A leucine on a loop just past the end of a β-strand is the most distinctive residue of this site, which lies on a bacterial DUF4276 domain-containing protein. The binder is a 71-residue miniprotein. All structures and outcomes here are computed, so they are a model's forecasts of binding and not measurements.

Target sequence: MSQRRLQITILCEDRQQEVFVRYFLKKRGFTGNIKPIICLQGAGEQLVRDNYPKEVKAYRSKNYLSGMLVVLIDADNGTVENRLRQLNNALIEDSQEPRQPNERIAIFVPKRNIETWVHYLQGETVNETDAYTKFRENEAICKPGVEQLATQCSQGNLDVNTPPSLQAACGELQRLLPLLD

Starting binder sequence: MSKKEKKKELKKELKEIAEKLVEALNTDSDDAEDYKDEFFRLFDKYSGLSSISGSIIPNEGGKYQIKFFYD

Predicted complex (target, then binder):
Amino acid sequence: MSQRRLQITILCEDRQQEVFVRYFLKKRGFTGNIKPIICLQGAGEQLVRDNYPKEVKAYRSKNYLSGMLVVLIDADNGTVENRLRQLNNALIEDSQEPRQPNERIAIFVPKRNIETWVHYLQGETVNETDAYTKFRENEAICKPGVEQLATQCSQGNLDVNTPPSLQAACGELQRLLPLLD
Amino acid sequence: MSKKEKKKELKKELKEIAEKLVEALNTDSDDAEDYKDEFFRLFDKYSGLSSISGSIIPNEGGKYQIKFFYD
């Protein structure tokens, strides 16, 4: 019987989101190749929204499962809850069931953007309404902070000043942990 | 080297690493992460010289591809 690797697909808007999740997952011990579906330039939000139903269908069609789908999409001017609703509505419009609690489908919604989280993890004071500078060509700078976050999420030791959208993301991961063992 | 010649050389390098990355993704090679890092490094350099768009995405058969549109 051949040994199977966990098959992880990241559906995300840009490089910063991909790097963030890849370091997080690796710190959590995922050993498989992490395969991106990502916009190289331009309309990353639209790419995620258009491909979410397709990737959920692909995930659901694999009956012997060692797969996981991780989705990142910024909230921008909206709320985390509105993005989650939008993604579920996209499934319903594609004649699929909404995401189920027992599925290995993680959705992370940075508010305002992923840069809010990265600047916070760098030790900066942030809020969820301002825009923060991108780390173009230096997206990997987030690694130490993301690795610390992965530990803190597991232990329930988030600082009280953690951005609310990041707190929600840790809750999403905690739902997934029993499904990944 | 002129900006036009630098752009042409980067485009060639970008296409070469894209092919390696696609192959690594489709064969579950452990090299995929290193190729992905190099791909994005070259993509960032090229996008500073020219308009480019694209995506990394599987086709209908589940095989990964990298789609580009260059000027």

That leucine is target L40. In the starting model, the binder's first strand pairs with the backbone of target I38 and L40, while its second helix lays phenylalanines against the leucine and faces the target's charged R15, E18, R22 and K26. Each variant is built on and compared with the reference, the best design so far, which is initially the starting binder.

Q: What does the double mutation F40R/D44N do in the binder's second helix?

A: The predicted effect is strongly negative, and the model cannot place the variant with confidence. In the reference, binder F40 rests against target R15, I38 and L40, and binder D44 lies near the acidic target residues E137 and E139. Arginine would trade a hydrophobic ring for a positive charge beside target R15, which seems the likelier problem, although the mutations are not tested separately.

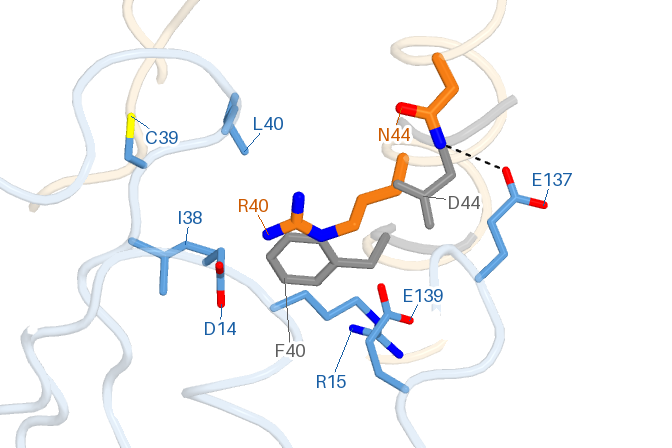
F40R/D44N near target R15, I38, L40, E137 and E139, with old side chains in gray, new ones in orange and target residues in blue. Only one of the repeated predictions is pictured each time, with dashes for its possible hydrogen bonds; the text counts only contacts that most of the models share.

Q: How does I56E, in the binder's first strand, compare with the reference?

A: It underperforms by a wide margin in silico and yields no reliable pose. Binder I56 pairs its backbone with target I38 and fits its side chain against target P36, I38 and L40. Glutamate probably pays heavily to shed its water among these nonpolar groups, which offer no compensating charge.

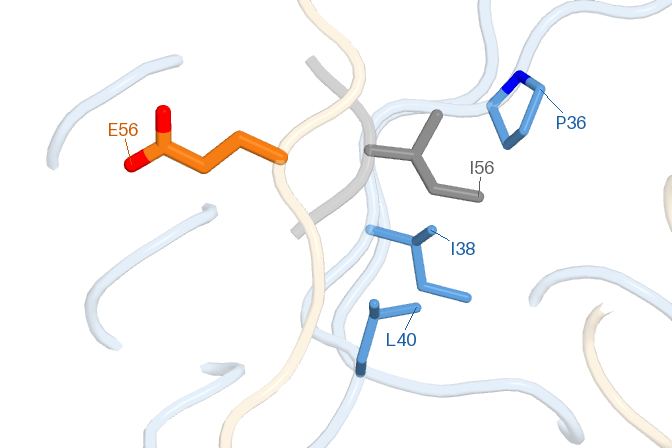
I56E, overlaid on the reference pose, with target P36, I38 and L40.

Q: What happens with F39Q, in the binder's second helix?

A: The predicted effect is negative. Glutamine still touches target L40, as the phenylalanine does. Elsewhere, binder G54 gains a backbone hydrogen bond to target Q41, binder L25 and I57 reach target P36 and L47, and binder Y64 loses target I37. The gains do not compensate, perhaps because a polar amide covers a leucine less well than an aromatic ring.

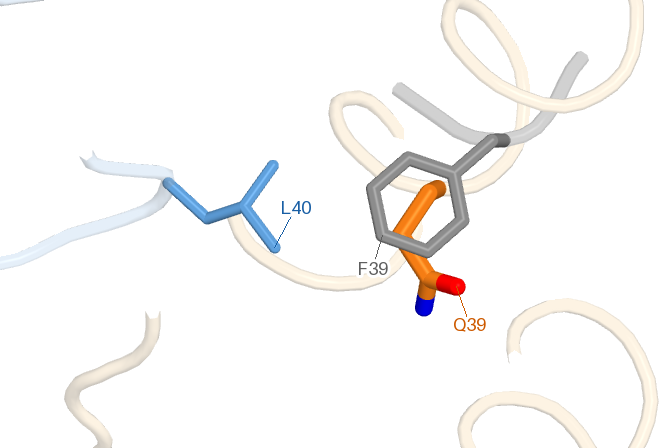
F39Q beside target L40.

Q: What comes of the conservative mutation I52L in the binder's first strand?

A: This variant underperforms in silico. Either side chain only grazes target Q41, so the contacts do not explain the drop. One possibility is that the β-branched isoleucine suits the strand better.

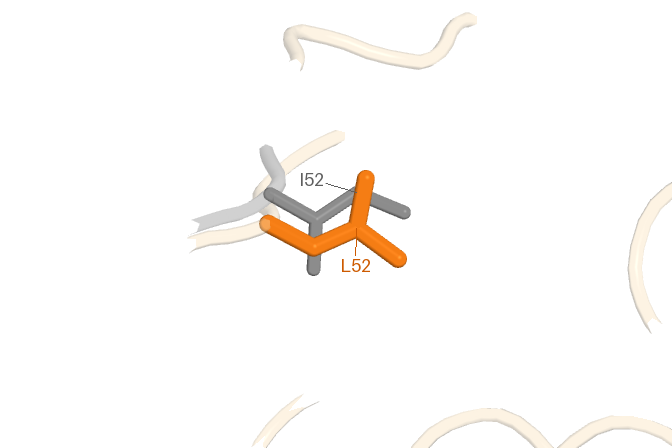
I52L, with no target residue near enough to be drawn.

Q: How does the binder fare with D44Y in its second helix?

A: It outperforms the reference in silico. The aspartate holds a negative charge close to target E137 and E139, whereas tyrosine lies against target R136, E137 and E139 and hydrogen-bonds to E139. Binder I52 also gains a backbone hydrogen bond to target Q41. Relief of repulsion and a broader contact surface probably both contribute. D44Y is carried forward in the new reference.

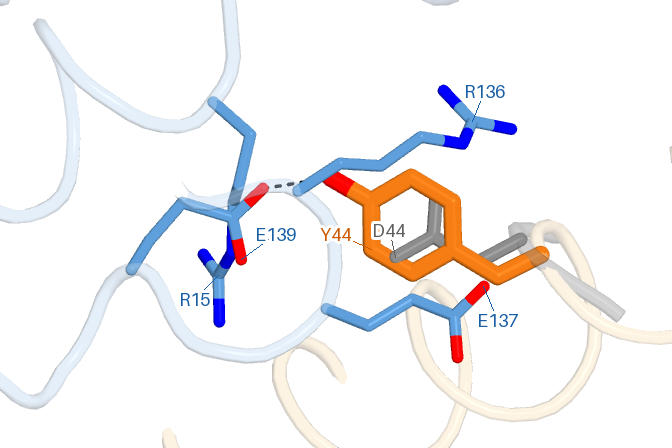
D44Y with target R15, R136, E137 and E139.

Q: What is the result of E33Y/Y44K, both in the binder's second helix?

A: The predicted effect is large and negative, with no dependable pose. In the reference, binder E33 leans on target R22 and forms a salt bridge with target K26, which tyrosine cannot do. Lysine at binder position 44 might seem a good match for the target's glutamates, but it gives up the ring and brings a positive charge near target R136. Either mutation, or both, could be responsible.

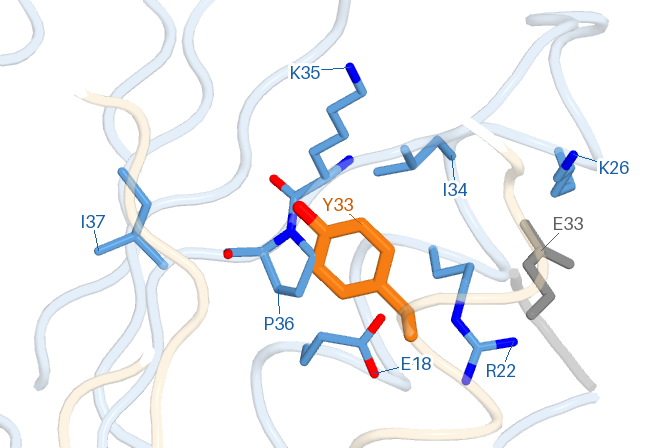
E33Y from the E33Y/Y44K variant, overlaid on the reference pose, with target E18, R22, K26 and I34 to I37.

Q: What follows from A32M in the binder's second helix together with F68L in its second strand?

A: The predicted effect is positive. Binder A32 only brushes target N33, while the longer methionine reaches target K35, whose hydrocarbon stem makes a reasonable nonpolar partner. Binder position 68 has marginal contact with target L40 before and after.

Nearby, binder K36 moves from packing on target E18 to target P36, and binder E33 comes near the like-charged E18 of the target. The salt bridge from binder D37 to target R22 and the bond from binder I52 to target Q41 both disappear. The methionine contact is a plausible source of the gain, but neither mutation is isolated. Both join the reference.

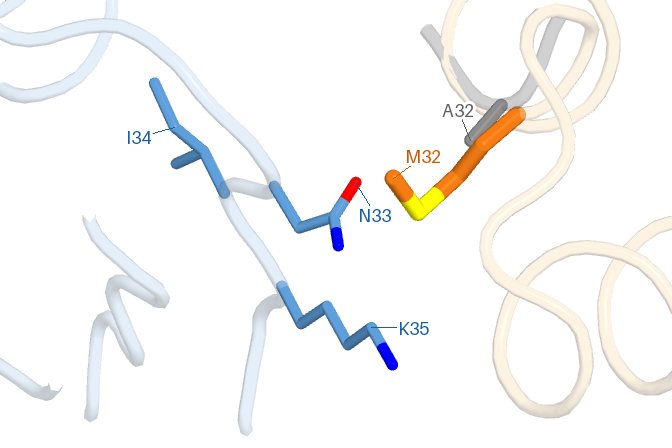
A32M from the A32M/F68L variant, with target N33, I34 and K35.

Q: Does S53K, in the binder's first strand, change the prediction?

A: The predicted effect is neutral, and the mutation is not kept. Lysine lies against target Q41, which serine hardly reaches, and binder E33 is no longer close to target E18. An extra contact with a polar loop residue appears to be worth little here.

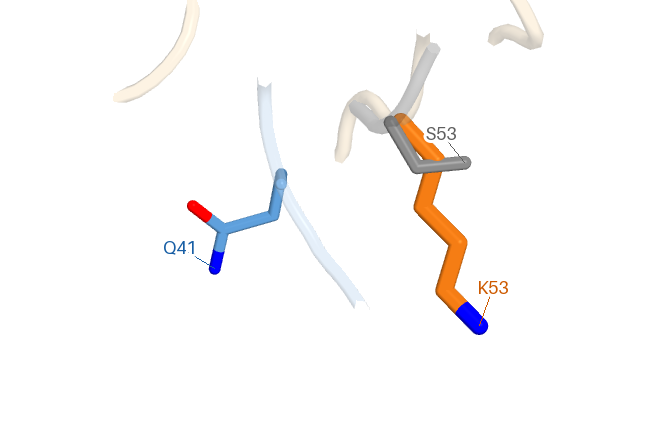
S53K beside target Q41.

Q: How does F43Y in the binder's second helix fare alongside Y64T in its second strand?

A: The variant roughly ties with the reference in silico and is set aside. Tyrosine at binder position 43 keeps the contact with target L40 and adds a hydrogen bond to its backbone. Threonine is too short to preserve the packing of binder Y64 against target K35 and I37, and binder L25 and D28 lose their hydrogen bond and salt bridge to that lysine. Other contacts appear, including the salt bridge from binder D37 to target R22. Gains and losses may cancel, or both mutations may matter little.

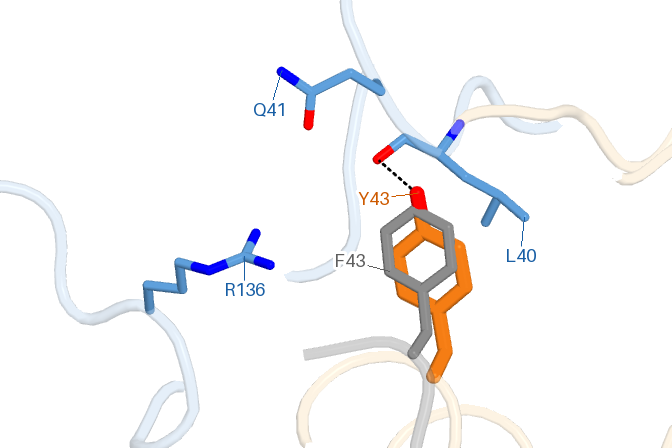
F43Y from the F43Y/Y64T variant, with target L40, Q41 and R136.

Q: What about K7E/K45A, in the binder's first and second helices respectively?

A: Performance in silico is essentially unchanged, so the reference stands. Neither position has a lasting contact with the target before or after, and the only addition is binder K36 touching target R22. Making the binder more negative at these positions brings no evident benefit.

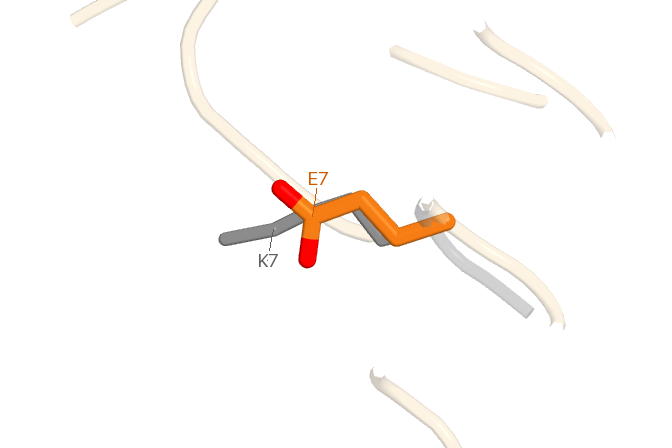
K7E from the K7E/K45A variant, with no target residue close enough to show.

Q: What does E33Q do in the binder's second helix?

A: Its predicted effect is negligible, and the glutamate stays. In the current reference, binder E33 forms a salt bridge with target R22 but also sits near target E18. Glutamine keeps the packing against that arginine and removes both attraction and repulsion, which may offset each other. This also suggests that loss of this charge alone does not explain the E33Y/Y44K result.

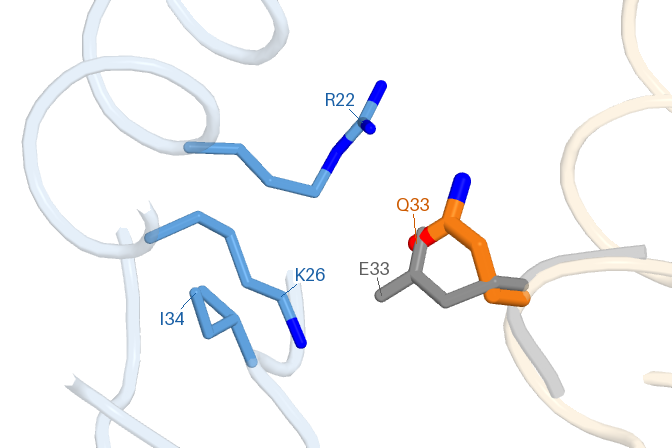
E33Q with target R22, K26 and I34.

Q: How does G54E, in the binder's first strand, affect the design?

A: The variant underperforms severely in silico. The backbone hydrogen bond to target L40 survives, and the new side chain presses against that leucine. However, binder I56 loses its contact with target L40 and binder K36 loses target P36, while binder F40 and Y44 pick up target I38 and R15. A side chain here, particularly a charged one, seems to intrude on the hydrophobic packing around the leucine.

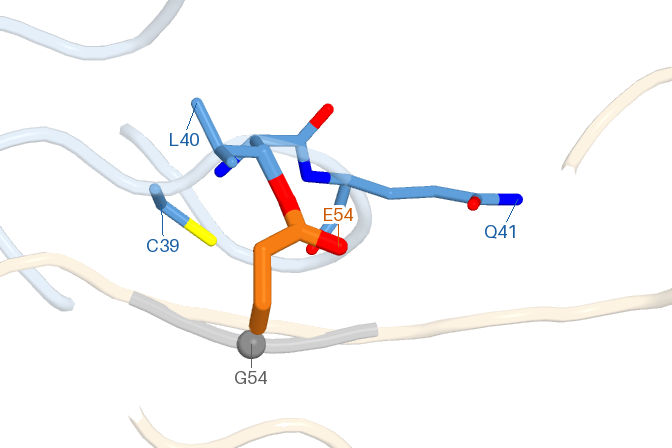
G54E with target C39, L40 and Q41.

Q: What is the effect of the charge reversal K67E in the binder's second strand?

A: In silico, the variant is about level with the reference and is not adopted. Lysine and glutamate alike only skim target L40, so this position probably lies too far toward the margin for its charge to matter.

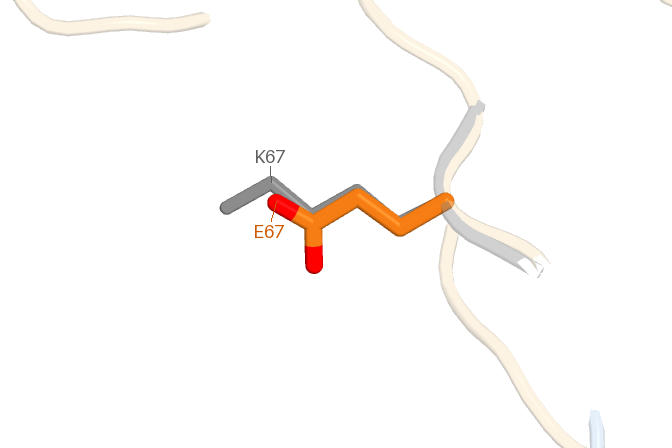
K67E, with no target residue within drawing range.

Q: What happens when the binder's first strand carries G54H/S55W?

A: The predicted effect is sharply negative, and no trustworthy pose emerges. In the reference, binder G54 pairs with the backbone of target L40, and binder S55 lies just within reach of target I38, C39, L40 and L47. Bulky rings may keep the backbones from meeting. That would agree with G54E, although the tryptophan's share cannot be separated.

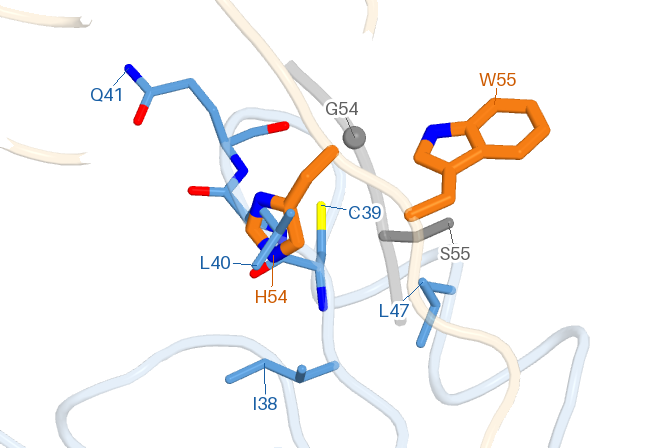
G54H/S55W, overlaid on the reference pose, with target I38, C39, L40, Q41 and L47.

Q: How does D28N, in the loop between the binder's helices, compare?

A: The predicted effect is about nil, and the reference is retained. Aspartate touches and hydrogen-bonds to target N33 and forms a salt bridge with target K35. Asparagine still touches that target asparagine and hydrogen-bonds to the lysine instead, so a neutral polar partner appears sufficient.

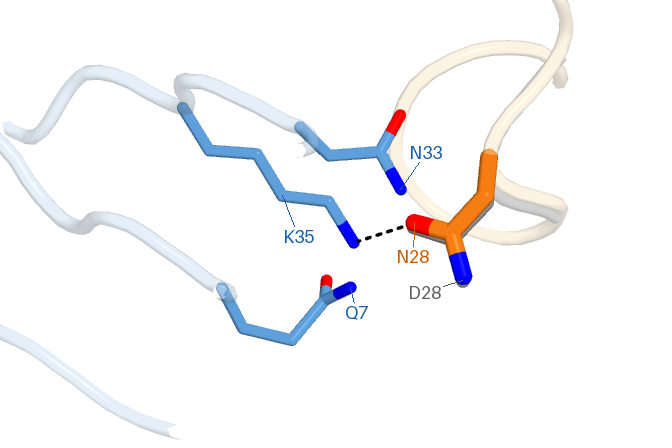
D28N with target Q7, N33 and K35.

Q: What if D28N is combined with Y64W in the binder's second strand?

A: The pair performs much like the reference in silico and is not carried forward. Binder N28 hydrogen-bonds to target N33 and K35. The larger tryptophan keeps the tyrosine's contacts with target K35 and I37 and extends to target P36, while binder K36 is no longer near target R15. Since D28N alone is neutral, the wider ring seems to add little.

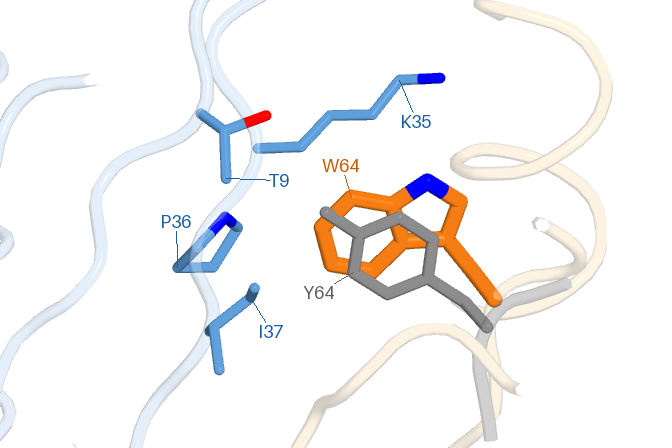
Y64W from the D28N/Y64W variant, with target T9, K35, P36 and I37.

Q: What if Y64W is paired with K36L in the binder's second helix?

A: This variant outperforms the reference in silico, and both mutations are kept. Binder K36 forms a salt bridge with target E18 but sits close to the positive R15 and R22 of the target. Leucine sheds these charge interactions and retains the packing against target P36. Binder D37 regains its salt bridge to target R22, binder E33 is no longer near target E18, and binder W64 again spans target K35 to I37. Given the previous variant, removing the lysine from between the arginines is the likelier cause, though K36L is never tested alone.

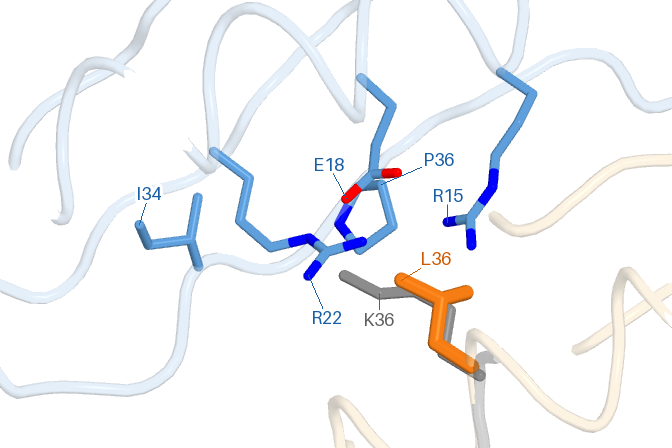
K36L from the K36L/Y64W variant, with target R15, E18, R22, I34 and P36.

The best design overall is this one, A32M/K36L/D44Y/Y64W/F68L relative to the start. It far outperforms the starting binder in silico, and its interface is modelled with confidence.

Final binder sequence: MSKKEKKKELKKELKEIAEKLVEALNTDSDDMEDYLDEFFRLFYKYSGLSSISGSIIPNEGGKWQIKLFYD

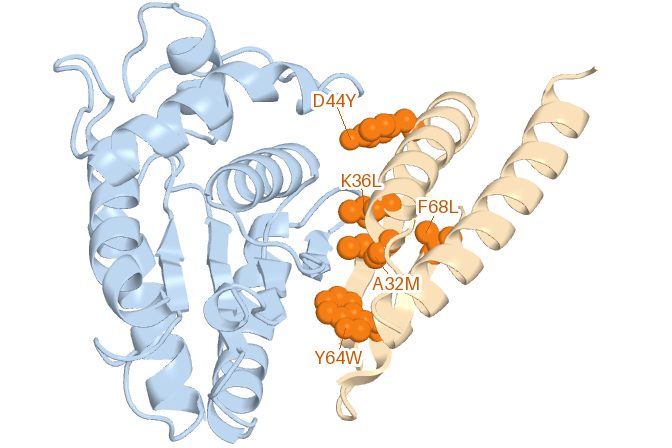
The final complex, with the target in pale blue, the binder in pale orange and the side chains that differ from the start as orange spheres.

The predictions favor a binder that pairs a strand with target I38 and L40 and surrounds the leucine with hydrophobic side chains. That means glycine at binder position 54, isoleucine at 56, and aromatic rings at 39, 40 and 43, with isoleucine preferred to leucine at 52. Charge or added bulk in this core is best avoided, as is swapping binder F39 for a polar amide.

Around the core, the predictions favor tyrosine at binder position 44 against target R136, E137 and E139. The best design offers the acidic binder D37 to target R15 and R22, and has leucine in place of lysine at binder position 36, against target P36. Binder M32 and W64 cover the stretch from target N33 to I37, though their individual value is unproven. Binder positions 28 and 33 accept either an acid or its amide, and the charge changes tried at 7, 45, 53 and 67 make little predicted difference.